User: A valine in one loop of this target is surrounded by side chains from both chains of the starting antibody Fv. The target is an immunity protein 35 domain-containing protein from Betaproteobacteria.

Target sequence: MTLDLSAAKRLALEYLAEQQAQPGGVPCAIVDSRVVEDNEGWYFAYQSVEFLTTGDINASLVGNWPVFVSRDGLRVGPRRPDKLR

Starting Fv: VH: EVQLVESGGGLVQPGGSLRLSCVASGLTLSNSSMSWVRQAPGKGLEWVSAIYGKNGRTYYSDSVKGRFTISRDSSMNTLYLQMDSLRVEDTAVYFCARIKILLKGTSPLLDILLDYWGQGTLVTVSS VL: QSVVTQPPSVSAAPGQKVTISCSGGSFITDDYGVSWYQQLPGTAPKLLIYDNKKRPSGIPDRFSGSKSGTSATLDITGLQTGDEADYYCGTEDESEASYVFGGGTKLTVL

Predicted structure:
């Protein structure tokens, strides 16, 4: 079974929601213009909502690798693409 | 002018505890990203811990995870490193440093560097 | 083990040029800049270069940096005896929002 982009994004959002619920978690949003795809799946870059909406660098996340979603949806988690815009 | 002054170092036995302080002037610690970096005698620099931004998310090197706690007190404008279960290998000069977060184009992955450093405080763990 | 490799030592005569390398493969990437730190004997480190090649205010232009692929370099020209120090490269670790330093390079000015 192979996902499409919309289904893959939904899995990435579910992953981010789980991370946000942990201690120290903050609301995050996927940066749609920075989504990368390769032959293994999709990489959903994300950042804190507060930084994206206000520009306050002190609200930003550091070390926030994109959420990777494999084409079969069985692998979801942080992963660095070879290229990130 | 940013100044960072560490204190609280000293001699402690293995298994003991110590709290380091870093008093800041010229910046507001409650919004700042800060790091502890250590240097064992005759050795290189080793990153220890960081606290990022106003959200105060904390991170630790594997060598100190579970034993050290970074924190800050906005009323005293002071960064702390609580060191528990100390080992001989923790013997080092401990520096506090400010993390500068760089906005680089439109990338959601932000870069960091350590632009201001304190003078360091010596911790010796010995029986 | 975080492995960002620097030569352990370099030396040159006053007035000459020296190049210090920094390589780490997975730690030196296009996403993160490399910084260089100078530590004079008995003192705290000081930021010398950031974002591969930028100099903070007060750092003379005889210090310059560059990065290519998975390697970075610090060039020091017009060497002075006061440049005798340890030099560290540093960059953001690819995971857990941590930082990593190279092993350090001792510069001797003969």
């Amino acid at each position: 079974m192979t996902l499409d982009l919309s289904a893959a994004k939904r899995l990435a959002l579910e992953y981010l929601a789980e991370q946000q619920a942990q201690p120290g978690g903050v609301p995050c949003a996927i940066v749609d213009s920075r989504v990368v795809e390769d032959n293994e799946g999709w990489y959903f870059a994300y950042q804190s909502v507060e930084f994206l909406t206000t520009g306050d660098i002190n609200a930003s996340l550091v070390g926030n690798w994109p959420v990777f979603v494999s084409r079969d949806g069985l692998r979801v988690g942080p992963r660095r693409p070879d290229k990130l815009r | 002018e940013v100044q960072l002054v560490e204190s609280g170092g000293g001699l402690v036995q293995p298994g003991g505890s110590l709290r380091l302080s870093c008093v800041a002037s010229g910046l507001t610690l409650s919004n700042s990203s800060m790091s502890w970096v250590r240097q064992a005698p005759g050795k290189g620099l080793e990153w220890v811990s960081a606290i990022y931004g106003k959200n105060g998310r904390t991170y630790y090197s594997d060598s100190v995870k579970g034993r050290f706690t970074i924190s800050r007190d906005s009323s005293m404008n002071t960064l702390y490193l609580q060191m528990d279960s100390l080992r001989v290998e923790d013997t080092a000069v401990y520096f506090c440093a400010r993390i500068k977060i760089l906005l680089k184009g439109t990338s959601p992955l932000l870069d960091i560097l350590l632009d201001y450093w304190g003078q360091g405080t010596l911790v010796t763990v010995s029986s | 083990q975080s492995v960002v490799t620097q030569p352990p030592s370099v030396s040159a005569a006053p007035g000459q040029k020296v190049t210090i390398s920094c390589s780490g493969g997975s730690f030196i990437t296009d996403d993160y800049g490399v910084s260089w730190y100078q530590q004079l004997p008995g003192t705290a480190p000081k930021l010398l270069i950031y974002d591969n090649k930028k100099r903070p205010s007060g750092i003379p232009d005889r210090f310059s940096g560059s990065k290519s692929g998975t390697s970075a370099t610090l060039d020091i020209t017009g060497l002075q005896t006061g440049d005798e120090a340890d030099y560290y490269c540093g960059t953001e670790d690819e995971s857990e929002a941590s930082y990593v330093f190279g092993g350090g390079t001792k510069l001797t000015v003969l």

How is that valine held?

Reply: Target Val62 lies against heavy-chain Tyr52, Ile101 and Ile112 and light-chain Ala97. Numbering runs sequentially along each chain, following no antibody scheme. Every complex here is a model, and every binding outcome is predicted from those models rather than measured. The best design so far serves as the template for each variant.

User: What does heavy-chain Asn55Tyr/Arg57Asn do?

Reply: It is expected to be a stronger binder and becomes the template. In CDR-H2, Asn55 touches only target Val26, whereas the larger tyrosine also covers Ala59 and Leu61 and hydrogen-bonds to Glu50. Position 57 trades packing on target Leu61 for a hydrogen bond to the Val62 backbone. The pose shifts, bringing heavy-chain Tyr59 onto target Val62 and Gly63, so neither mutation earns sole credit.

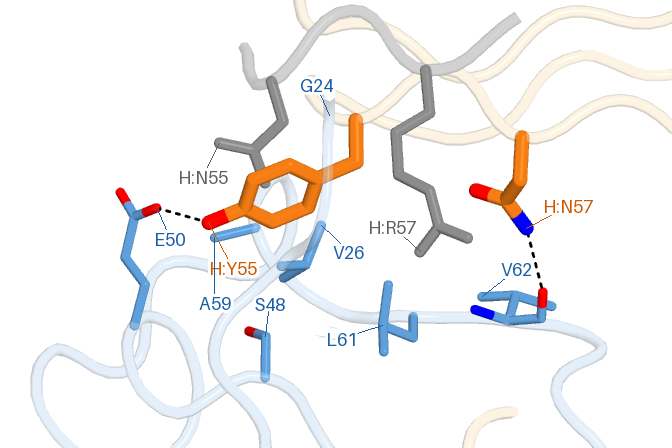
Heavy-chain Asn55Tyr/Arg57Asn near target Val26, Glu50, Ala59, Leu61 and Val62, with old side chains gray, new ones orange and target residues blue. Only one of the repeated predictions is pictured each time, with dashes for its possible hydrogen bonds; the text counts only contacts that most of the models share.

User: And heavy-chain Asn31Thr/Ser107Thr with light-chain Ser95Asp?

Reply: These are computed to be favorable and are carried forward. Thr31 keeps the contact with target Asn58, and Thr107 settles against target Arg34. In CDR-L3, Ser95 merely rests on target Arg80, while aspartate adds a salt bridge to it and a backbone hydrogen bond to Trp65.

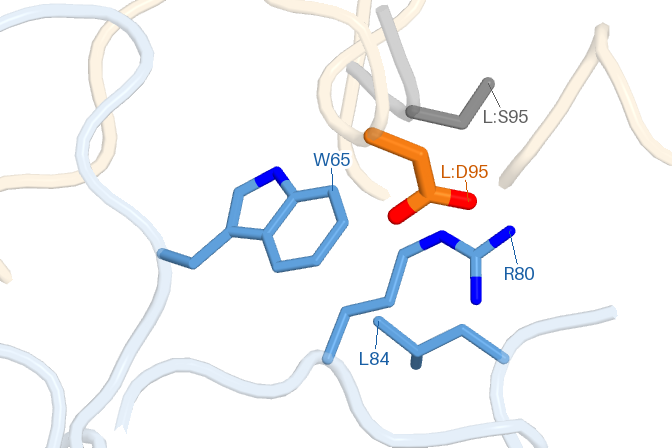
Light-chain Ser95Asp beside target Trp65 and Arg80.

User: What about light-chain Ser26Trp/Asp95Val?

Reply: Predicted binding is about the same, so the template stays. Val95 gives up the aspartate's bonds, but neighboring light-chain Glu94 takes over the salt bridge to target Arg80, and Trp26 reaches target Arg85. These gains may offset the loss.

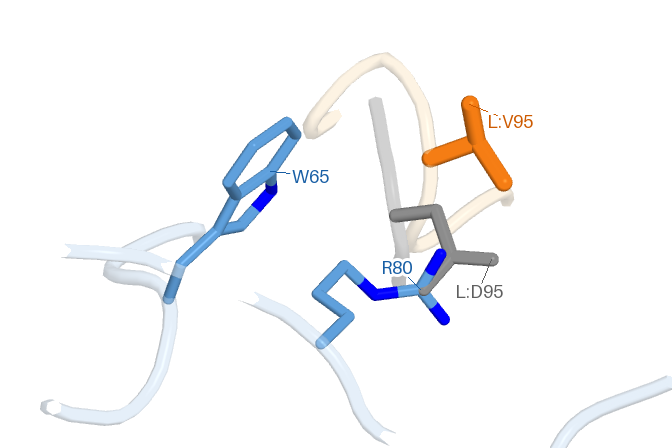
Light-chain Asp95Val beside target Trp65 and Arg80.

User: How does heavy-chain Gly53Arg/Ile101Arg fare?

Reply: It is expected to be a much weaker binder. Ile101 in CDR-H3 sits on target Ile57 and Val62. Arginine there forms hydrogen bonds with Ile57 and Ser60 but abandons Val62, and charge probably suits this nonpolar patch poorly. Arg53 meets target Asn58, while heavy-chain Thr31 and Lys54 lose their packing on it, suggesting crowding.

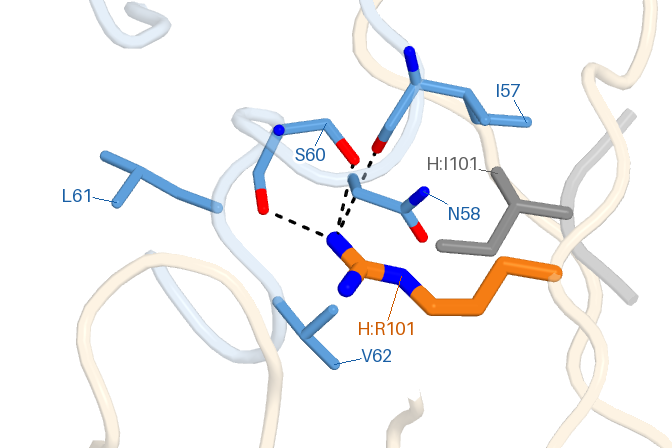
Heavy-chain Ile101Arg among target Ile57, Asn58, Ser60 and Val62.

User: And heavy-chain Thr58Ile/Pro108Asp with light-chain Glu92Phe?

Reply: The combination is computed to be favorable and becomes the template. Glu92 only grazes target Val62, whereas phenylalanine packs against it, a plausible gain on a hydrophobic surface. Position 108 exchanges packing on target Val31 for a hydrogen bond to Ser33. Position 58 has no steady contact either way, and heavy-chain Asn57 loses its bond to target Val62.

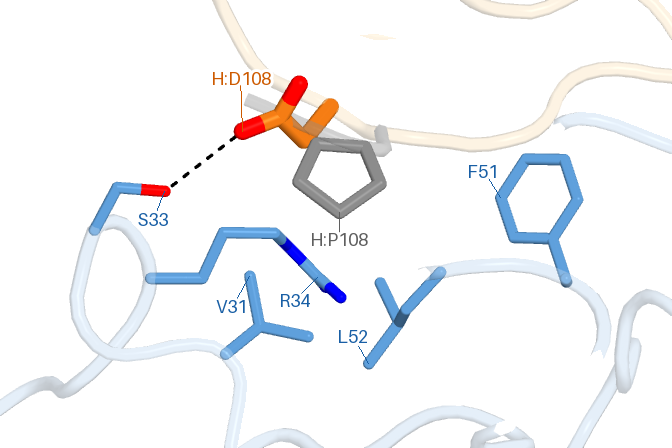
Heavy-chain Pro108Asp near target Val31, Ser33 and Arg34.

User: What happens with heavy-chain Leu103Tyr/Thr106Glu and light-chain Thr29Asn?

Reply: The result is computed to be neutral, and the template stands. Unlike leucine, Tyr103 reaches target Phe51, Ile57 and Ser60, while Glu106 brushes Phe51 and Asn29 stays clear. Meanwhile light-chain Asp95 loosens its hold on target Trp65 and Arg80, perhaps canceling the gain.

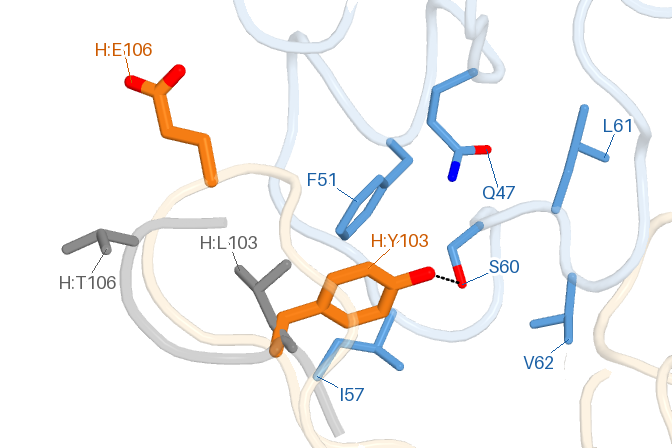
Heavy-chain Leu103Tyr/Thr106Glu near target Phe51, Ile57 and Ser60.

User: What about heavy-chain Tyr55His/Ile112Trp?

Reply: A far weaker binder is expected. Histidine covers the same target residues as tyrosine, but hydrogen-bonds to the Ala59 backbone instead of Glu50, perhaps because it is shorter. Position 112 has no steady target contact before or after, so any harm from the bulky tryptophan would probably be indirect.

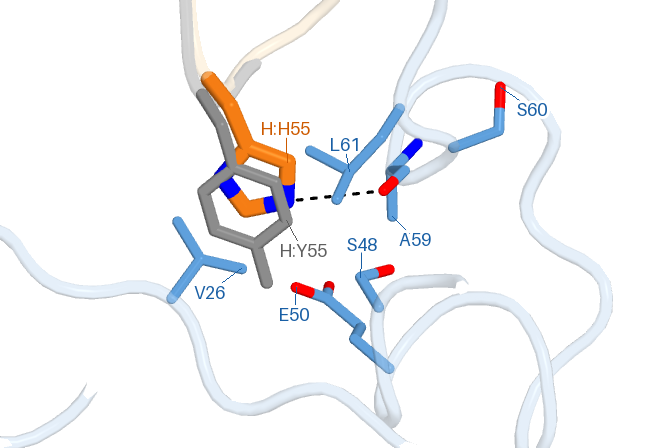
Heavy-chain Tyr55His near target Val26, Glu50, Ala59 and Leu61.

User: And heavy-chain Tyr55Arg/Ile101Tyr with light-chain Asp30Gln?

Reply: This is computed to be strongly unfavorable. The model finds no reliable placement for the antibody, so new contacts cannot be read. Asp30 lies outside the template's interface, which makes replacing Tyr55 and Ile101, both seated on nonpolar target residues, the likelier cause.

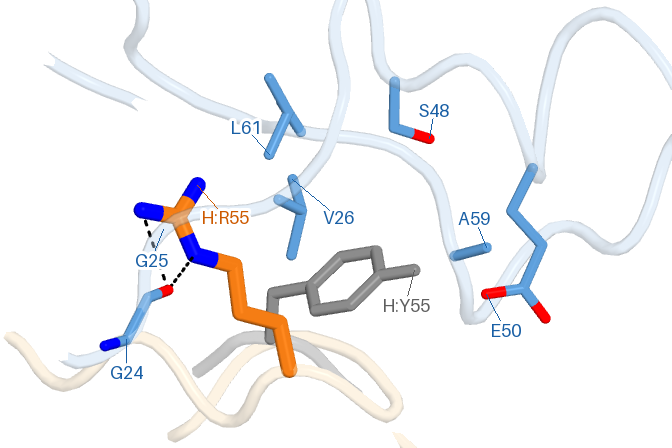
Heavy-chain Tyr55Arg with target Val26, Glu50, Ala59 and Leu61.

User: What does heavy-chain Thr31Asp/Tyr52Lys/Gly53Pro do?

Reply: It is expected to be a much weaker binder. Lys52 hydrogen-bonds to the target Ser60 backbone in place of tyrosine's packing on Val62. Asp31 and Pro53 both contact target Asn58, but heavy-chain Lys54 loses its backbone bond to that residue, and Tyr55 slips off target Leu61. Proline may distort CDR-H2, though its effect is not isolated.

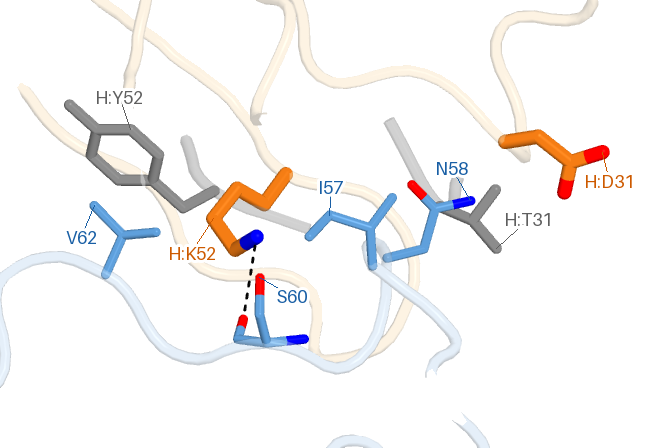
Heavy-chain Tyr52Lys and Thr31Asp near target Asn58, Ser60 and Val62.

User: How about heavy-chain Ile101Val/Leu109Phe with light-chain Glu94Gln?

Reply: It is expected to bind about as well as the template, which is retained. Valine, branched and nonpolar like isoleucine, still touches target Ile57 and Val62. Phe109 loses leucine's packing on target Arg34, and Gln94 loses glutamate's salt bridge to it, so those contacts appear dispensable.

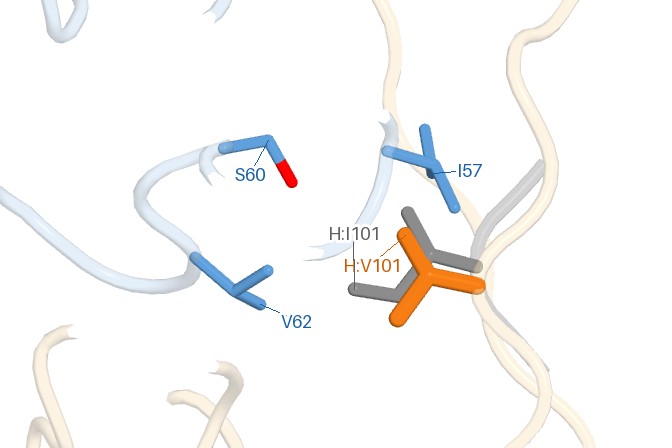
Heavy-chain Ile101Val beside target Ile57 and Val62.

User: And heavy-chain Asp108Pro with light-chain Thr29Asn?

Reply: The pair is computed to be neutral and is not adopted. The restored proline packs on target Val31 and Phe51 instead of bonding to Ser33, and Asn29 remains out of contact. This suggests Asp108 contributes little to the earlier gain that introduced it.

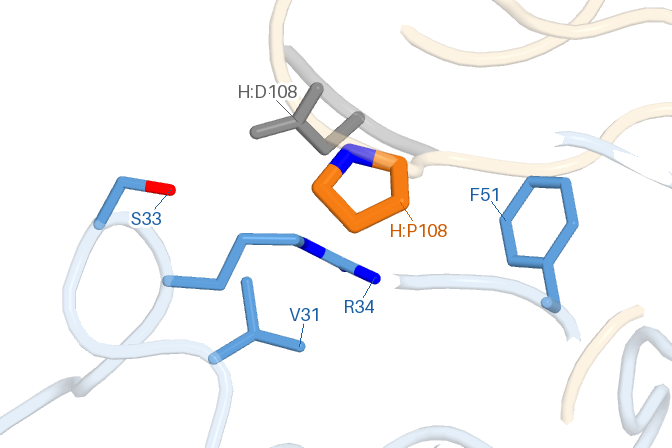
Heavy-chain Asp108Pro near target Val31, Ser33 and Phe51.

User: What about light-chain Ser26Asp/Asp95Pro?

Reply: Little change in binding is expected, and the template remains. Proline gives up the template's salt bridges to target Arg80 and Lys83, but keeps the packing on Arg80 and makes backbone hydrogen bonds to it and Trp65. Asp26 just skims target Lys83. Charge at position 95 seems optional.

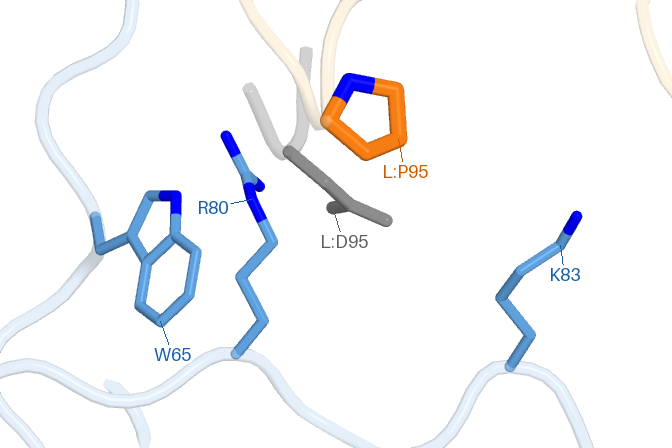
Light-chain Asp95Pro near target Trp65, Arg80 and Lys83.

User: How does heavy-chain Gly53Glu/Asp108Ser fare?

Reply: It is computed to be highly unfavorable. Ser108 loses the bond to target Ser33, but so does the tolerated proline, which points toward position 53. Glu53 only grazes target Asn58 and Ser60, and heavy-chain Thr31 leaves Asn58. The loop may need glycine's small size or flexibility.

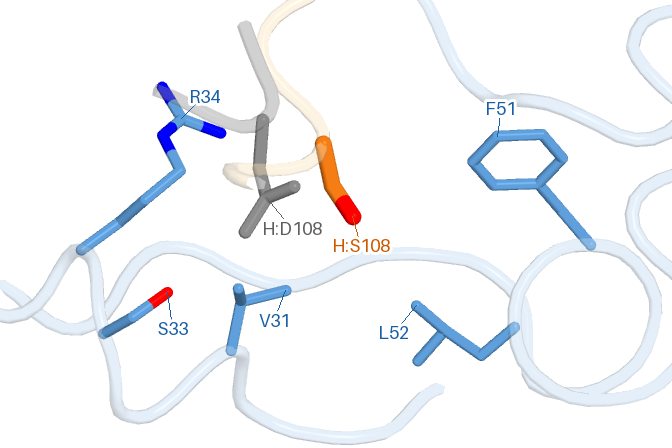
Heavy-chain Asp108Ser near target Val31, Ser33, Arg34 and Phe51.

User: And light-chain Asp31Val/Phe92Pro?

Reply: This variant is expected to be a weaker binder. Position 31 stays out of contact, while Pro92 loses the ring's packing on target Val62. That supports a role for Phe92, although proline could also reshape CDR-L3.

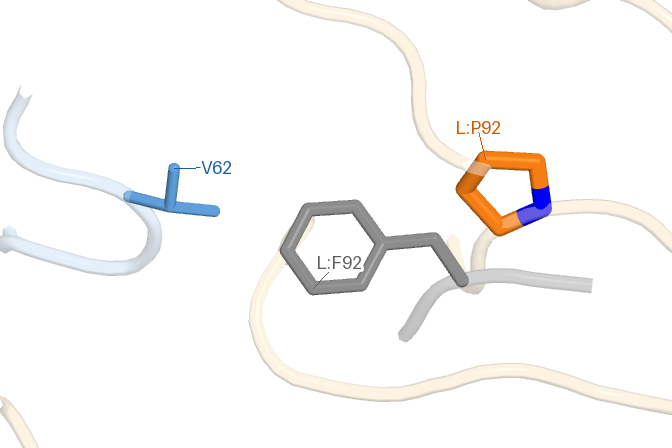
Light-chain Phe92Pro beside target Val62.

User: What of heavy-chain Ile101Met/Leu110Gln with light-chain Asp31Trp?

Reply: Together they are computed to be unfavorable. Met101 keeps target Ile57 but misses Val62, and polar Gln110 loses leucine's light contacts around target Phe51, Ile57 and Val62. Trp31 packs on and hydrogen-bonds to target Arg85, apparently too little to repay the lost nonpolar cover.

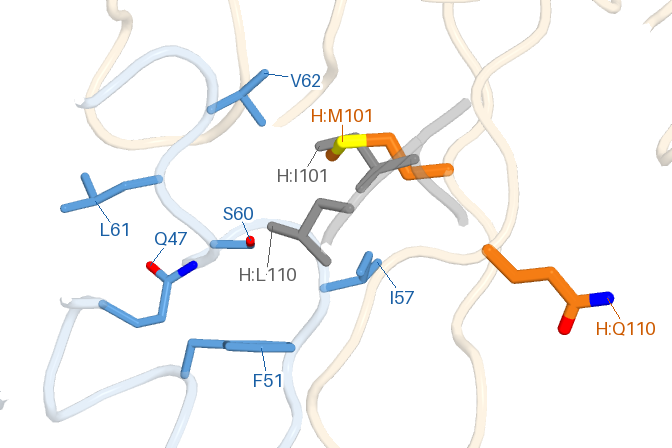
Heavy-chain Ile101Met/Leu110Gln near target Phe51, Ile57 and Val62.

User: And heavy-chain Lys54Arg/Tyr59Met with light-chain Asp30Phe?

Reply: A much weaker binder is expected. Arg54 keeps the salt bridge to target Glu50 and adds one to Asp56, but loses lysine's packing on Glu50, Asn58 and Ala59. Met59 still touches target Gly63 but lacks the hydrogen bond to the Val62 backbone. Phe30 makes no steady contact, and the pose shifts. Close fit seems to matter more than extra charge pairing.

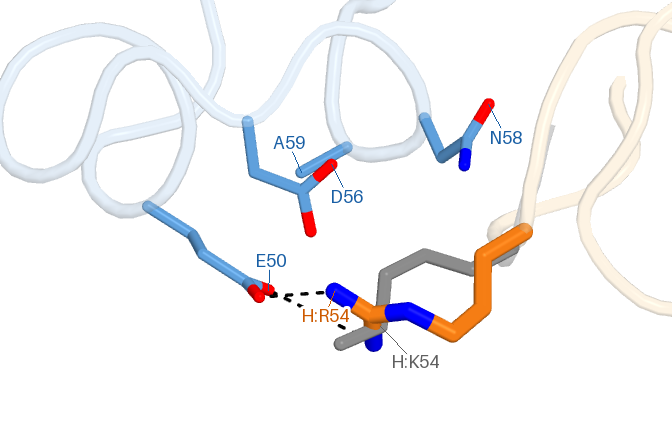
Heavy-chain Lys54Arg near target Glu50, Asp56, Asn58 and Ala59.

User: Which design is best overall?

Reply: The one carrying heavy-chain Asn31Thr/Asn55Tyr/Arg57Asn/Thr58Ile/Ser107Thr/Pro108Asp and light-chain Glu92Phe/Ser95Asp. It is expected to be a far stronger binder than the start, and its interface is modeled with confidence.

Final Fv: VH: EVQLVESGGGLVQPGGSLRLSCVASGLTLSTSSMSWVRQAPGKGLEWVSAIYGKYGNIYYSDSVKGRFTISRDSSMNTLYLQMDSLRVEDTAVYFCARIKILLKGTTDLLDILLDYWGQGTLVTVSS VL: QSVVTQPPSVSAAPGQKVTISCSGGSFITDDYGVSWYQQLPGTAPKLLIYDNKKRPSGIPDRFSGSKSGTSATLDITGLQTGDEADYYCGTFDEDEASYVFGGGTKLTVL

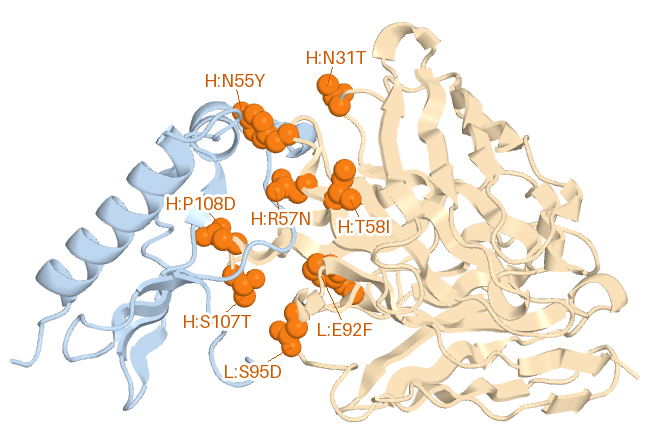
The whole final complex, with the target pale blue, the binder pale orange and side chains that differ from the start as orange spheres.

User: What does this target want from a binder?

Reply: The predictions favor nonpolar cover for target Val62, from heavy-chain Tyr52, light-chain Phe92 and a branched isoleucine or valine at heavy-chain 101, which also meets target Ile57. They favor heavy-chain Tyr55 spanning target Val26, Ala59 and Leu61 while bonding to Glu50, Lys54 fitted against target Glu50 and Asn58, and Tyr59 bonding to the target Val62 backbone. Heavy-chain 108 and light-chain 94 and 95 are more forgiving.

Since the mutations come in groups, each assignment is an inference. With that caveat, the predictions argue against replacing heavy-chain Gly53 or Tyr55, putting long or bulky side chains at heavy-chain 101, and trading the packing around target Val62 for polar contacts.